# Design review: a minibinder against a VapC family toxin

The target is a type II toxin-antitoxin system VapC family toxin from Alphaproteobacteria.

Target sequence: MYFDGTTLITLLADPDRAAAALVGAHRRFTSPLAVIEVLAARPDAGVTEFLDAQGIELRDMPPAHRLVEFAQAEGGADVGRLLHGACAAYYEAEVFVLPPQV

Starting binder sequence: MLSKEERLRKNRKEFLDKLDDAFNRAVKRALENGDDDYDEDEEGFDDLLEPLGFKPDDDDDWKNALIENIKKSFIALIRYKIKILK

Predicted starting complex, target first:
Amino acid sequence: MYFDGTTLITLLADPDRAAAALVGAHRRFTSPLAVIEVLAARPDAGVTEFLDAQGIELRDMPPAHRLVEFAQAEGGADVGRLLHGACAAYYEAEVFVLPPQV
Amino acid sequence: MLSKEERLRKNRKEFLDKLDDAFNRAVKRALENGDDDYDEDEEGFDDLLEPLGFKPDDDDDWKNALIENIKKSFIALIRYKIKILK
Repeated sequence: MYFDGTTLITLLADPDRAAAALVGAHRRFTSPLAVIEVLAARPDAGVTEFLDAQGIELRDMPPAHRLVEFAQAEGGADVGRLLHGACAAYYEAEVFVLPPQV
Repeated sequence: MLSKEERLRKNRKEFLDKLDDAFNRAVKRALENGDDDYDEDEEGFDDLLEPLGFKPDDDDDWKNALIENIKKSFIALIRYKIKILK
């Protein structure tokens, strides 16, 4: 399961929700883009400790030619959406979606 | 009163907006120069990271590895965009 920057930030902001939400999530991973987004949101975040505590692996961005292939297929998006989508597609992973809170 | 989550999401959005802006400026500059390629040393990407406290000469190896990984992806997309718009 791929964790994008929005998901990481939400989990970082609420650790109790993170523990509950992750119970059934398998093969957890994220990308350098998502980590940089977390650091942009909160530069003093212990992002590496958080990933380790939640069992979230950090994987590399896709190779350049695979990013281009994904961009051609998508036809247009902002850079962030394109990179996150390309990462999930390259590793053949579903994007993790947090259950609604309320 | 902004919640923790709302403040963090705002900061993230500001970063992604700057990323898009740097991307579009790099593409526009390359098209104005009539060049089919993007110079890997072009400014803009480094300016994006400066407010985050990332410096090119920082000896924080894991941050540098993240930066290089994303920079290669960023450049790859810029080169693609230049190619389809020319």

All complexes described here are computer models, so structures and binding outcomes alike are predicted rather than measured.

## Trial 1: L16N/F23V/L52M

In the binder's first helix, Leu16 rests against target Glu37 and Phe23 against target Val79. Binder Leu52, in the second helix, lies on target Ala40. Replacing all three leaves predicted binding about the same, and the starting design stays.

Val23 still reaches target Val79, but Asn16 only grazes target Asp78 and Gly80, and Met52 hardly meets Ala40. Added contacts, such as binder Phe15 with target Leu33, may offset the losses.

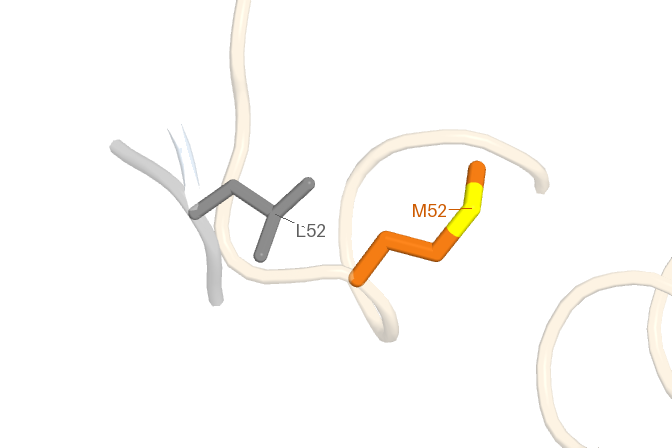
L52M, with the old binder laid onto the new pose, the old side chain gray and the new one orange; target residues, blue in close-ups, are too distant to be drawn here. In every panel, a dashed line is a polar contact in that particular model; only those that persist from model to model count as bonds in the text.

## Trial 2: I67A/I70G/Y80F

In the binder's third helix, Ile67 brushes target Ile36, Ile70 sits among target Pro32, Leu33, Ile36 and Met61, and Tyr80 covers target Val68, Ala71 and Gln72. The variant is a comparable predicted binder and is not kept.

Ala67 and Gly70 make no lasting contact, although binder Ser73 now meets target Met61. The contacts do not explain why losing Ile70 costs so little. Phe80 keeps the tyrosine's partners, suggesting that the hydroxyl is dispensable.

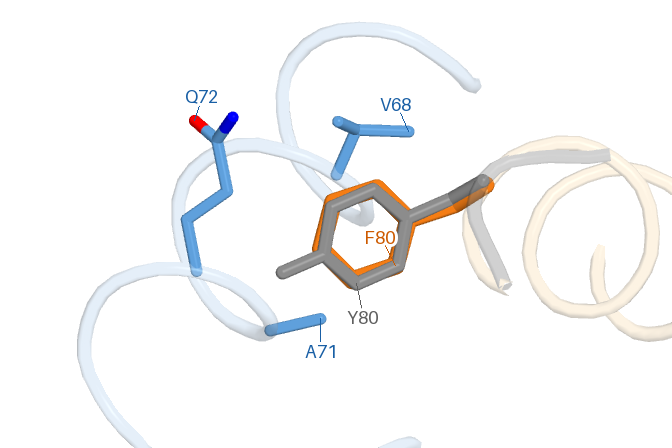
Y80F beside target Val68, Ala71 and Gln72.

## Trial 3: D20N/N69Q/I70L

Binder Asp20, in the first helix, hydrogen-bonds to the backbone of target Val79 but lies near the like-charged Asp78. In the third helix, Asn69 touches target Pro32, Asp60 and Met61 and bonds to the Met61 backbone, while Ile70 occupies the neighboring hydrophobic patch. These replacements are predicted to stabilize the complex, and all are carried forward.

Asn20 keeps its backbone bond without the negative charge. Gln69 also keeps its backbone bond and adds a hydrogen bond to target Asp60, plausibly through its longer reach. Leu70 contacts only target Leu33 and Ile36. The added bond and reduced repulsion could each help, but neither is tested alone.

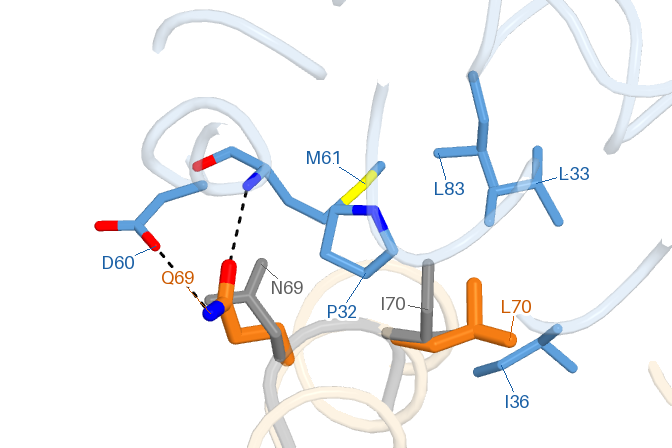
N69Q/I70L with target Pro32, Leu33, Ile36, Asp60 and Met61.

## Trial 4: L8A/N11T/S73A

In the binder's first helix, Leu8 touches target Ile9, Ala41 and Arg42, and Asn11 hydrogen-bonds to the Ala41 backbone. Ser73, in the third, skims target Met61, Leu67 and Leu83. Predicted stability hardly moves, so the best design so far stands.

Ala8 still meets target Ala41 and Arg42, Thr11 touches Ala41 without the bond, and Ala73 remains marginal. Neither the leucine's bulk nor the asparagine's bond appears essential.

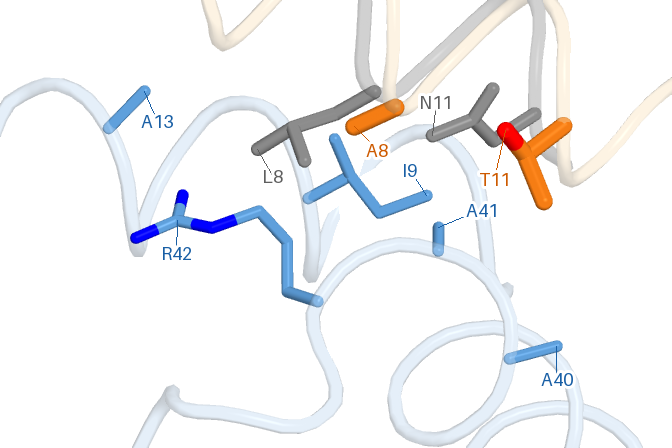
L8A/N11T near target Ile9, Ala41 and Arg42.

## Trial 5: E5S/R9L/D41A

Early in the binder's first helix, Glu5 and Arg9 both hydrogen-bond to target Thr10, and Glu5 also touches target Ala13. Binder Asp41, in the second helix, has no consistent target partner. The result is a better predicted binder and becomes the best design so far.

Both bonds to Thr10 disappear. Ser5 only brushes target Ile9 and Ala13, and binder Ala41 stays out of contact, but Leu9 settles against target Thr6 and Ile9. Nonpolar packing may suit this spot better than polar bonds that compete with water, though the other replacements could contribute.

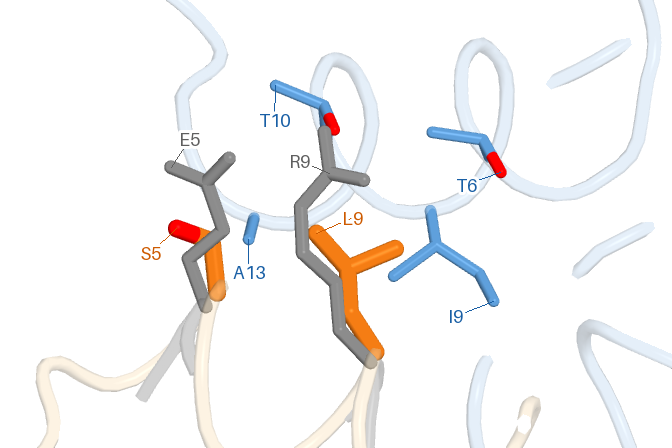
E5S/R9L facing target Thr6, Ile9, Thr10 and Ala13.

## Trial 6: L49M/L52F

In the binder's second helix, Leu49 just reaches target Ile36 and Leu52 rests on target Ala40. Together the replacements are predicted to stabilize the complex, and both are kept.

Met49 and Phe52 have the same partners as before. The gains lie elsewhere: binder loop residue Phe54 adds target Ile36 and Ala40, and binder Trp62 adds target Leu58. The pair may help the surrounding hydrophobic side chains fit more closely, with the target's small Ala40 leaving room for a ring.

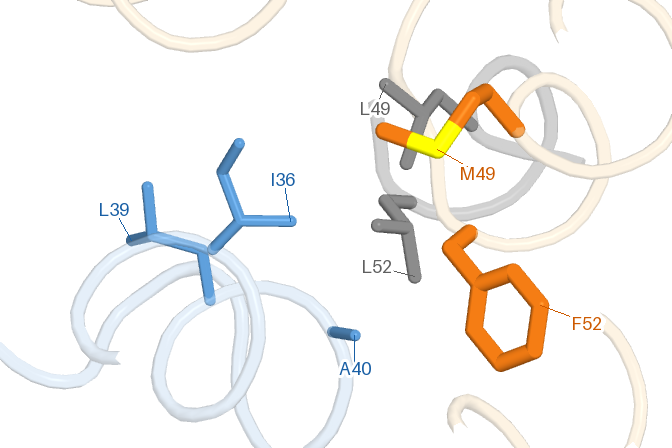
L49M/L52F beside target Ile36, Leu39 and Ala40.

## Trial 7: N20E/F23V/K63R

Binder Asn20 and Phe23 both engage target Val79, while Lys63, in the third helix, lies against target Leu39. The modeled complex is about as stable with these replacements, which are set aside.

Val23 and Arg63 keep the old partners. Glu20 retains the backbone bond and leans on target Asp78 and Val79, although it returns a negative charge beside Asp78. Either that repulsion is mild, or extra packing, including binder Leu77 against target Leu67 and Val79, balances it.

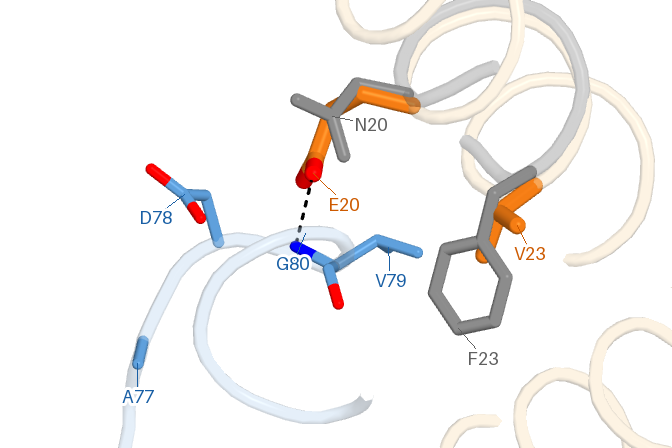
N20E/F23V with target Ala77, Asp78, Val79 and Gly80.

## Trial 8: L8A/N11T/A65D

Binder Leu8 and Asn11 sit around target Ala41, while Ala65, in the third helix, makes no regular contact. The variant is neither a clearly better nor a clearly poorer predicted binder, and it is not adopted.

Ala8 touches only target Arg42, and Thr11 again lacks the backbone bond. Asp65 brings a like charge near target Asp60 at no evident cost, perhaps because water screens it.

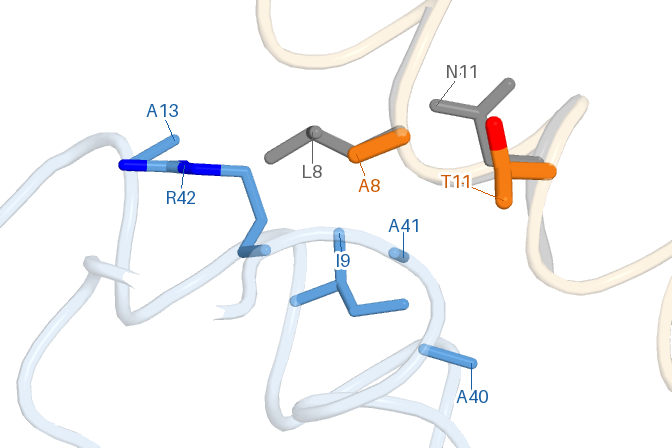
L8A/N11T alongside target Ile9, Ala40, Ala41 and Arg42.

## Trial 9: R12Y/L77F/Y80W

Arg12, in the binder's first helix, forms a salt bridge with target Glu37, hydrogen-bonds to Thr6 and lies along Ile9. In the third helix, Leu77 touches target Leu83, and Tyr80 covers target Val68, Ala71 and Gln72. This combination is predicted to destabilize the complex greatly and is discarded.

Tyr12 fits against target Gly5, Thr6, Ile9 and Glu37 but cannot form the salt bridge. Phe77 reaches more of the target, and Trp80 keeps the same partners. Leaving Glu37 without a countercharge is a plausible cause, although the larger rings at 77 and 80 may share the blame.

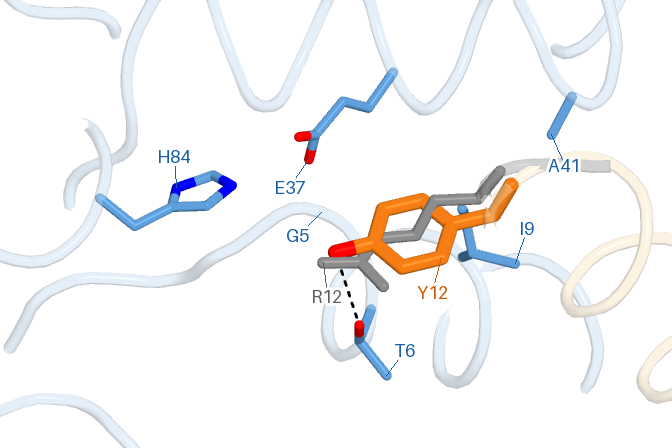
R12Y among target Gly5, Thr6, Ile9 and Glu37.

## Trial 10: L8F/N11E/F15N

Binder Leu8 and Asn11 flank target Ala41, and Phe15, a helical turn further on, lies across target Ile36, Glu37 and Ala40. A far poorer predicted binder results, and nothing is kept.

Asn15 scarcely reaches target Ala40, Phe8 loses target Ala41, and Glu11 loses the backbone bond. Since positions 8 and 11 tolerate other replacements, removal of the Phe15 ring from the target helix is the likeliest cause, though it is not isolated.

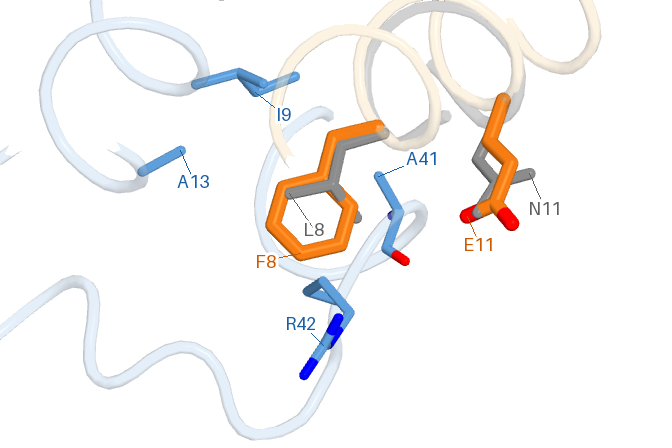
L8F/N11E near target Ile9, Ala13, Ala41 and Arg42.

## Trial 11: L8K/R12M/K81Q

Binder Leu8 touches target Ile9, Ala41 and Arg42, Arg12 pairs with target Glu37, and Lys81, in the third helix, grazes target Gly76. The replacements are predicted to destabilize the complex and are dropped.

Met12 preserves packing but forms neither the salt bridge nor the bond to target Thr6. Lys8 puts a positive charge beside target Arg42, Gln81 loses contact, and binder Leu9 comes away from the target. Both the lost attraction and the new repulsion may matter.

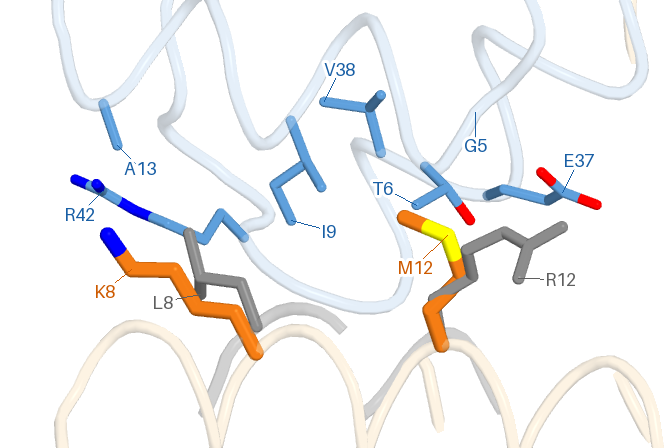
L8K/R12M with target Thr6, Ile9, Glu37 and Arg42.

## Trial 12: K63L/K81R

Binder Lys63 rests on target Leu39, and Lys81 lightly meets target Gly76. Predicted binding is essentially unchanged, so both lysines stay.

Leu63 makes only glancing contact with Leu39, while Arg81 hydrogen-bonds to the Gly76 backbone. These effects may be small, or may cancel.

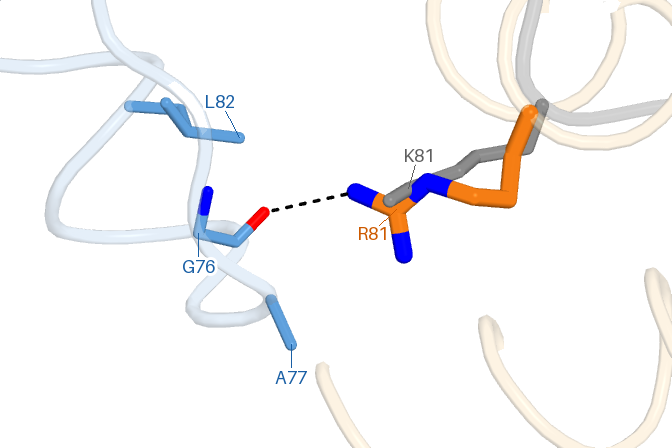
K81R beside target Gly76, Ala77 and Leu82.

## Trial 13: L16F/N20R/I67V

Binder Leu16 touches target Glu37, Asn20 bonds to the backbone of target Val79, and Ile67 rests on target Ile36. The variant is a poorer predicted binder and is not carried forward.

Phe16 adds target Leu33 and Gly80, and Val67 keeps Ile36. Arg20 loses the backbone bond and forms no salt bridge with nearby target Asp78. Asp, Asn and Glu at position 20 all make that bond, so its loss may explain the decline, though the bulk of Phe16 could also contribute.

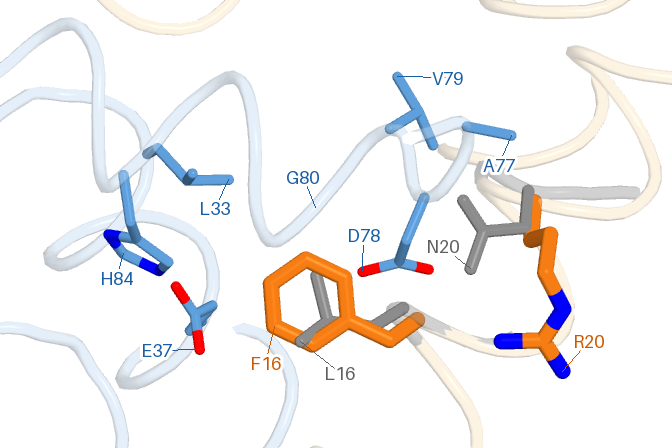
L16F/N20R with target Leu33, Glu37, Asp78, Val79 and Gly80.

## Trial 14: L8A/F54L

Binder Leu8 meets target Ile9, Ala41 and Arg42, while Phe54 reaches from its loop to target Ile36, Leu39 and Ala40. Shrinking both has little effect on predicted stability, and the best design so far is unchanged.

Ala8 gives up Ile9 and Leu54 gives up Ile36, each keeping its other partners. A smaller hydrophobic side chain seems sufficient at 54.

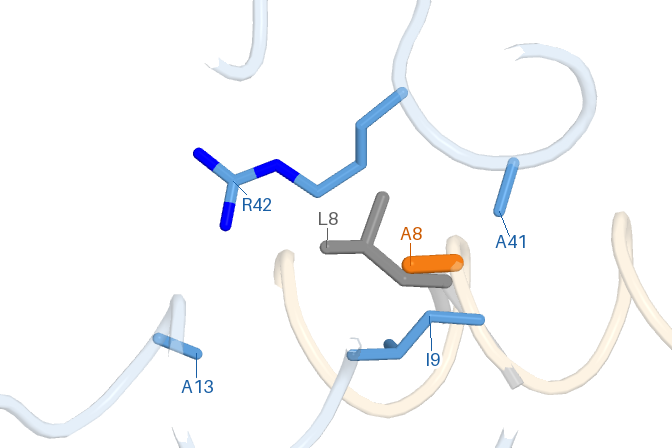
L8A near target Ile9, Ala13, Ala41 and Arg42.

## Trial 15: S5M/L9Q/R12K

Binder Ser5 skims target Ile9 and Ala13, Leu9 lies on target Thr6 and Ile9, and Arg12 bonds to target Thr6 and Glu37. The outcome is a similar predicted binder, which is not kept.

Met5 rests against target Ile9, Thr10 and Ala13. Gln9 keeps the leucine's contacts and hydrogen-bonds to target Thr10 and the Thr6 backbone. Lys12 retains the Thr6 bond and touches Glu37 without a salt bridge. Its positive charge may suffice, or gains at 5 and 9 may mask a loss.

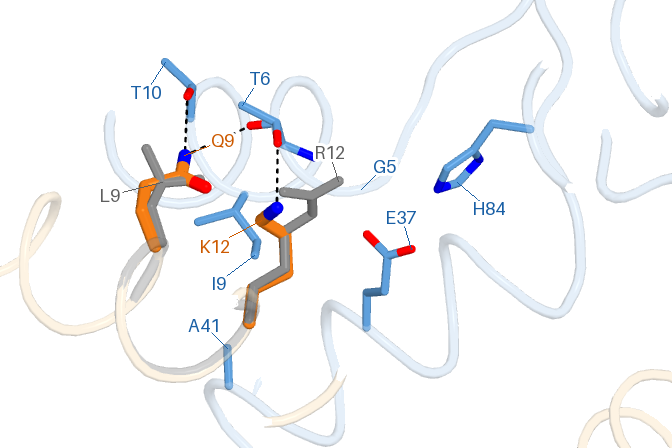
L9Q/R12K facing target Thr6, Ile9, Thr10 and Glu37.

## Trial 16: R12Y/L70Y/K81L

Binder Arg12 pairs with target Glu37, Leu70 sits on target Leu33 and Ile36, and Lys81 brushes target Gly76. The prediction is a strongly destabilized complex, and the replacements are dropped.

Tyr12 hydrogen-bonds to target Thr6 and Tyr70 to target Glu37, while Leu81 makes no lasting contact. The salt bridge is gone, and binder Phe15 loses target Ile36. Neutral hydrogen bonds seem unable to replace the charge at 12, although crowding by Tyr70 is also possible.

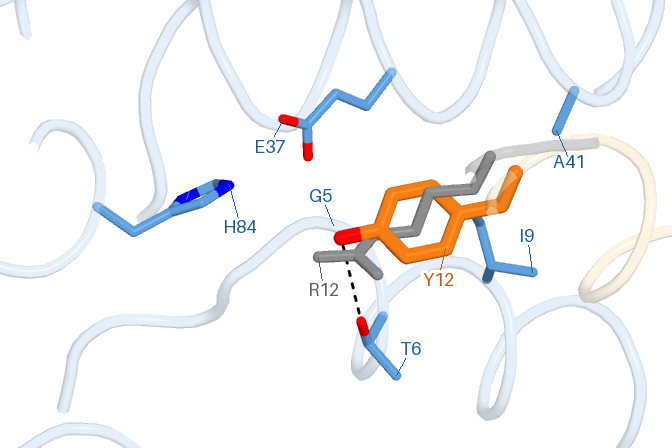
R12Y with target Gly5, Thr6, Ile9, Glu37 and His84.

## Trial 17: S5A/L9I/F52G

Binder Ser5 lies just within reach of target Ile9 and Ala13, Leu9 touches target Thr6 and Ile9, and Phe52 covers target Ala40. These replacements make a poorer predicted binder and are not retained.

Ala5 remains marginal, binder Ile9 keeps only target Thr6, and Gly52 has faint contact with target Leu39, Ala40 and Pro43. Binder Trp62 trades target Leu58 for Leu39. Glycine removes the ring and may loosen the second helix, while reduced packing at 9 could add to the cost.

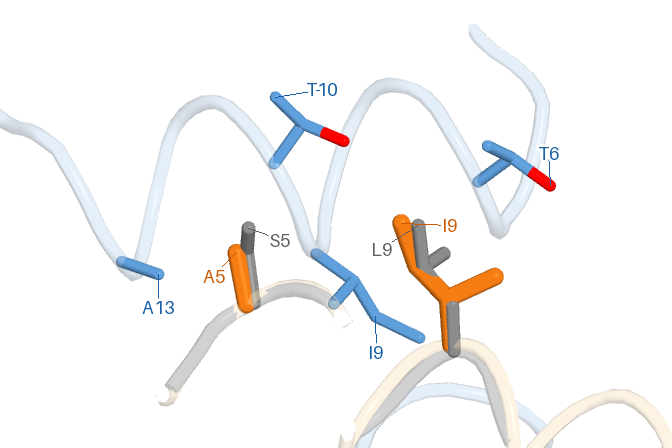
S5A/L9I beside target Thr6, Ile9, Thr10 and Ala13.

## The resulting design: E5S/R9L/D20N/D41A/L49M/L52F/N69Q/I70L

The best design overall combines the replacements from trials 3, 5 and 6. It is a far better predicted binder than the starting design, and its interface is modeled with confidence.

Final binder sequence: MLSKSERLLKNRKEFLDKLNDAFNRAVKRALENGDDDYDEAEEGFDDLMEPFGFKPDDDDDWKNALIEQLKKSFIALIRYKIKILK

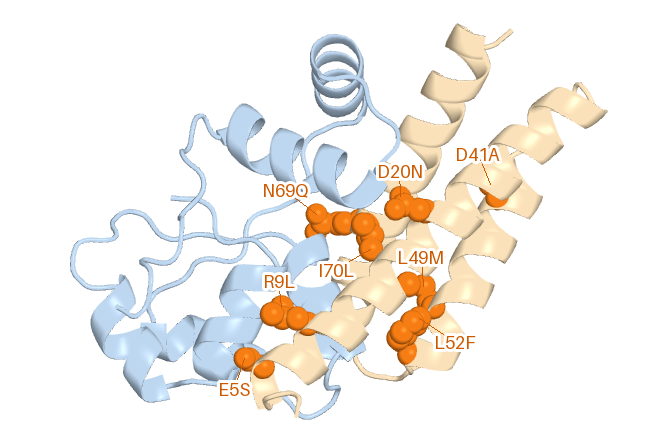
The whole final complex, with the target pale blue, the binder pale orange and the side chains that differ from the start as orange spheres.

## What this target wants from a binder

The predictions favor hydrophobic cover along the target helix from Pro32 to Ala40, supplied by binder Phe15, Phe52, Phe54, Trp62, Leu66, Ile67 and Leu70. Aromatic rings appear most useful at 15 and 52, while 54, 67 and 70 tolerate smaller residues in the combinations tried. Binder Leu19 and Phe23 extend this cover to target Val79, Leu77 to target Leu83, and Tyr80 to the patch around target Val68. Leu19, Trp62 and Leu66 are never varied, so their value is inferred from contacts alone.

Among polar residues, the predictions favor a positive side chain at binder position 12, where arginine pairs with target Glu37. They also favor a residue at 20 that bonds to the target's Val79 backbone, such as asparagine, and glutamine at 69 to reach target Asp60 and the Met61 backbone. At binder position 9, leucine or glutamine can span target Thr6 and Ile9.

The replacements to avoid are those repeatedly or plausibly tied to poorer predicted binding: an uncharged residue at 12, a small polar one at 15, arginine at 20 and glycine at 52. All were tried alongside other changes, and the evidence is strongest at 12, where every loss of the charge accompanies a poorer prediction.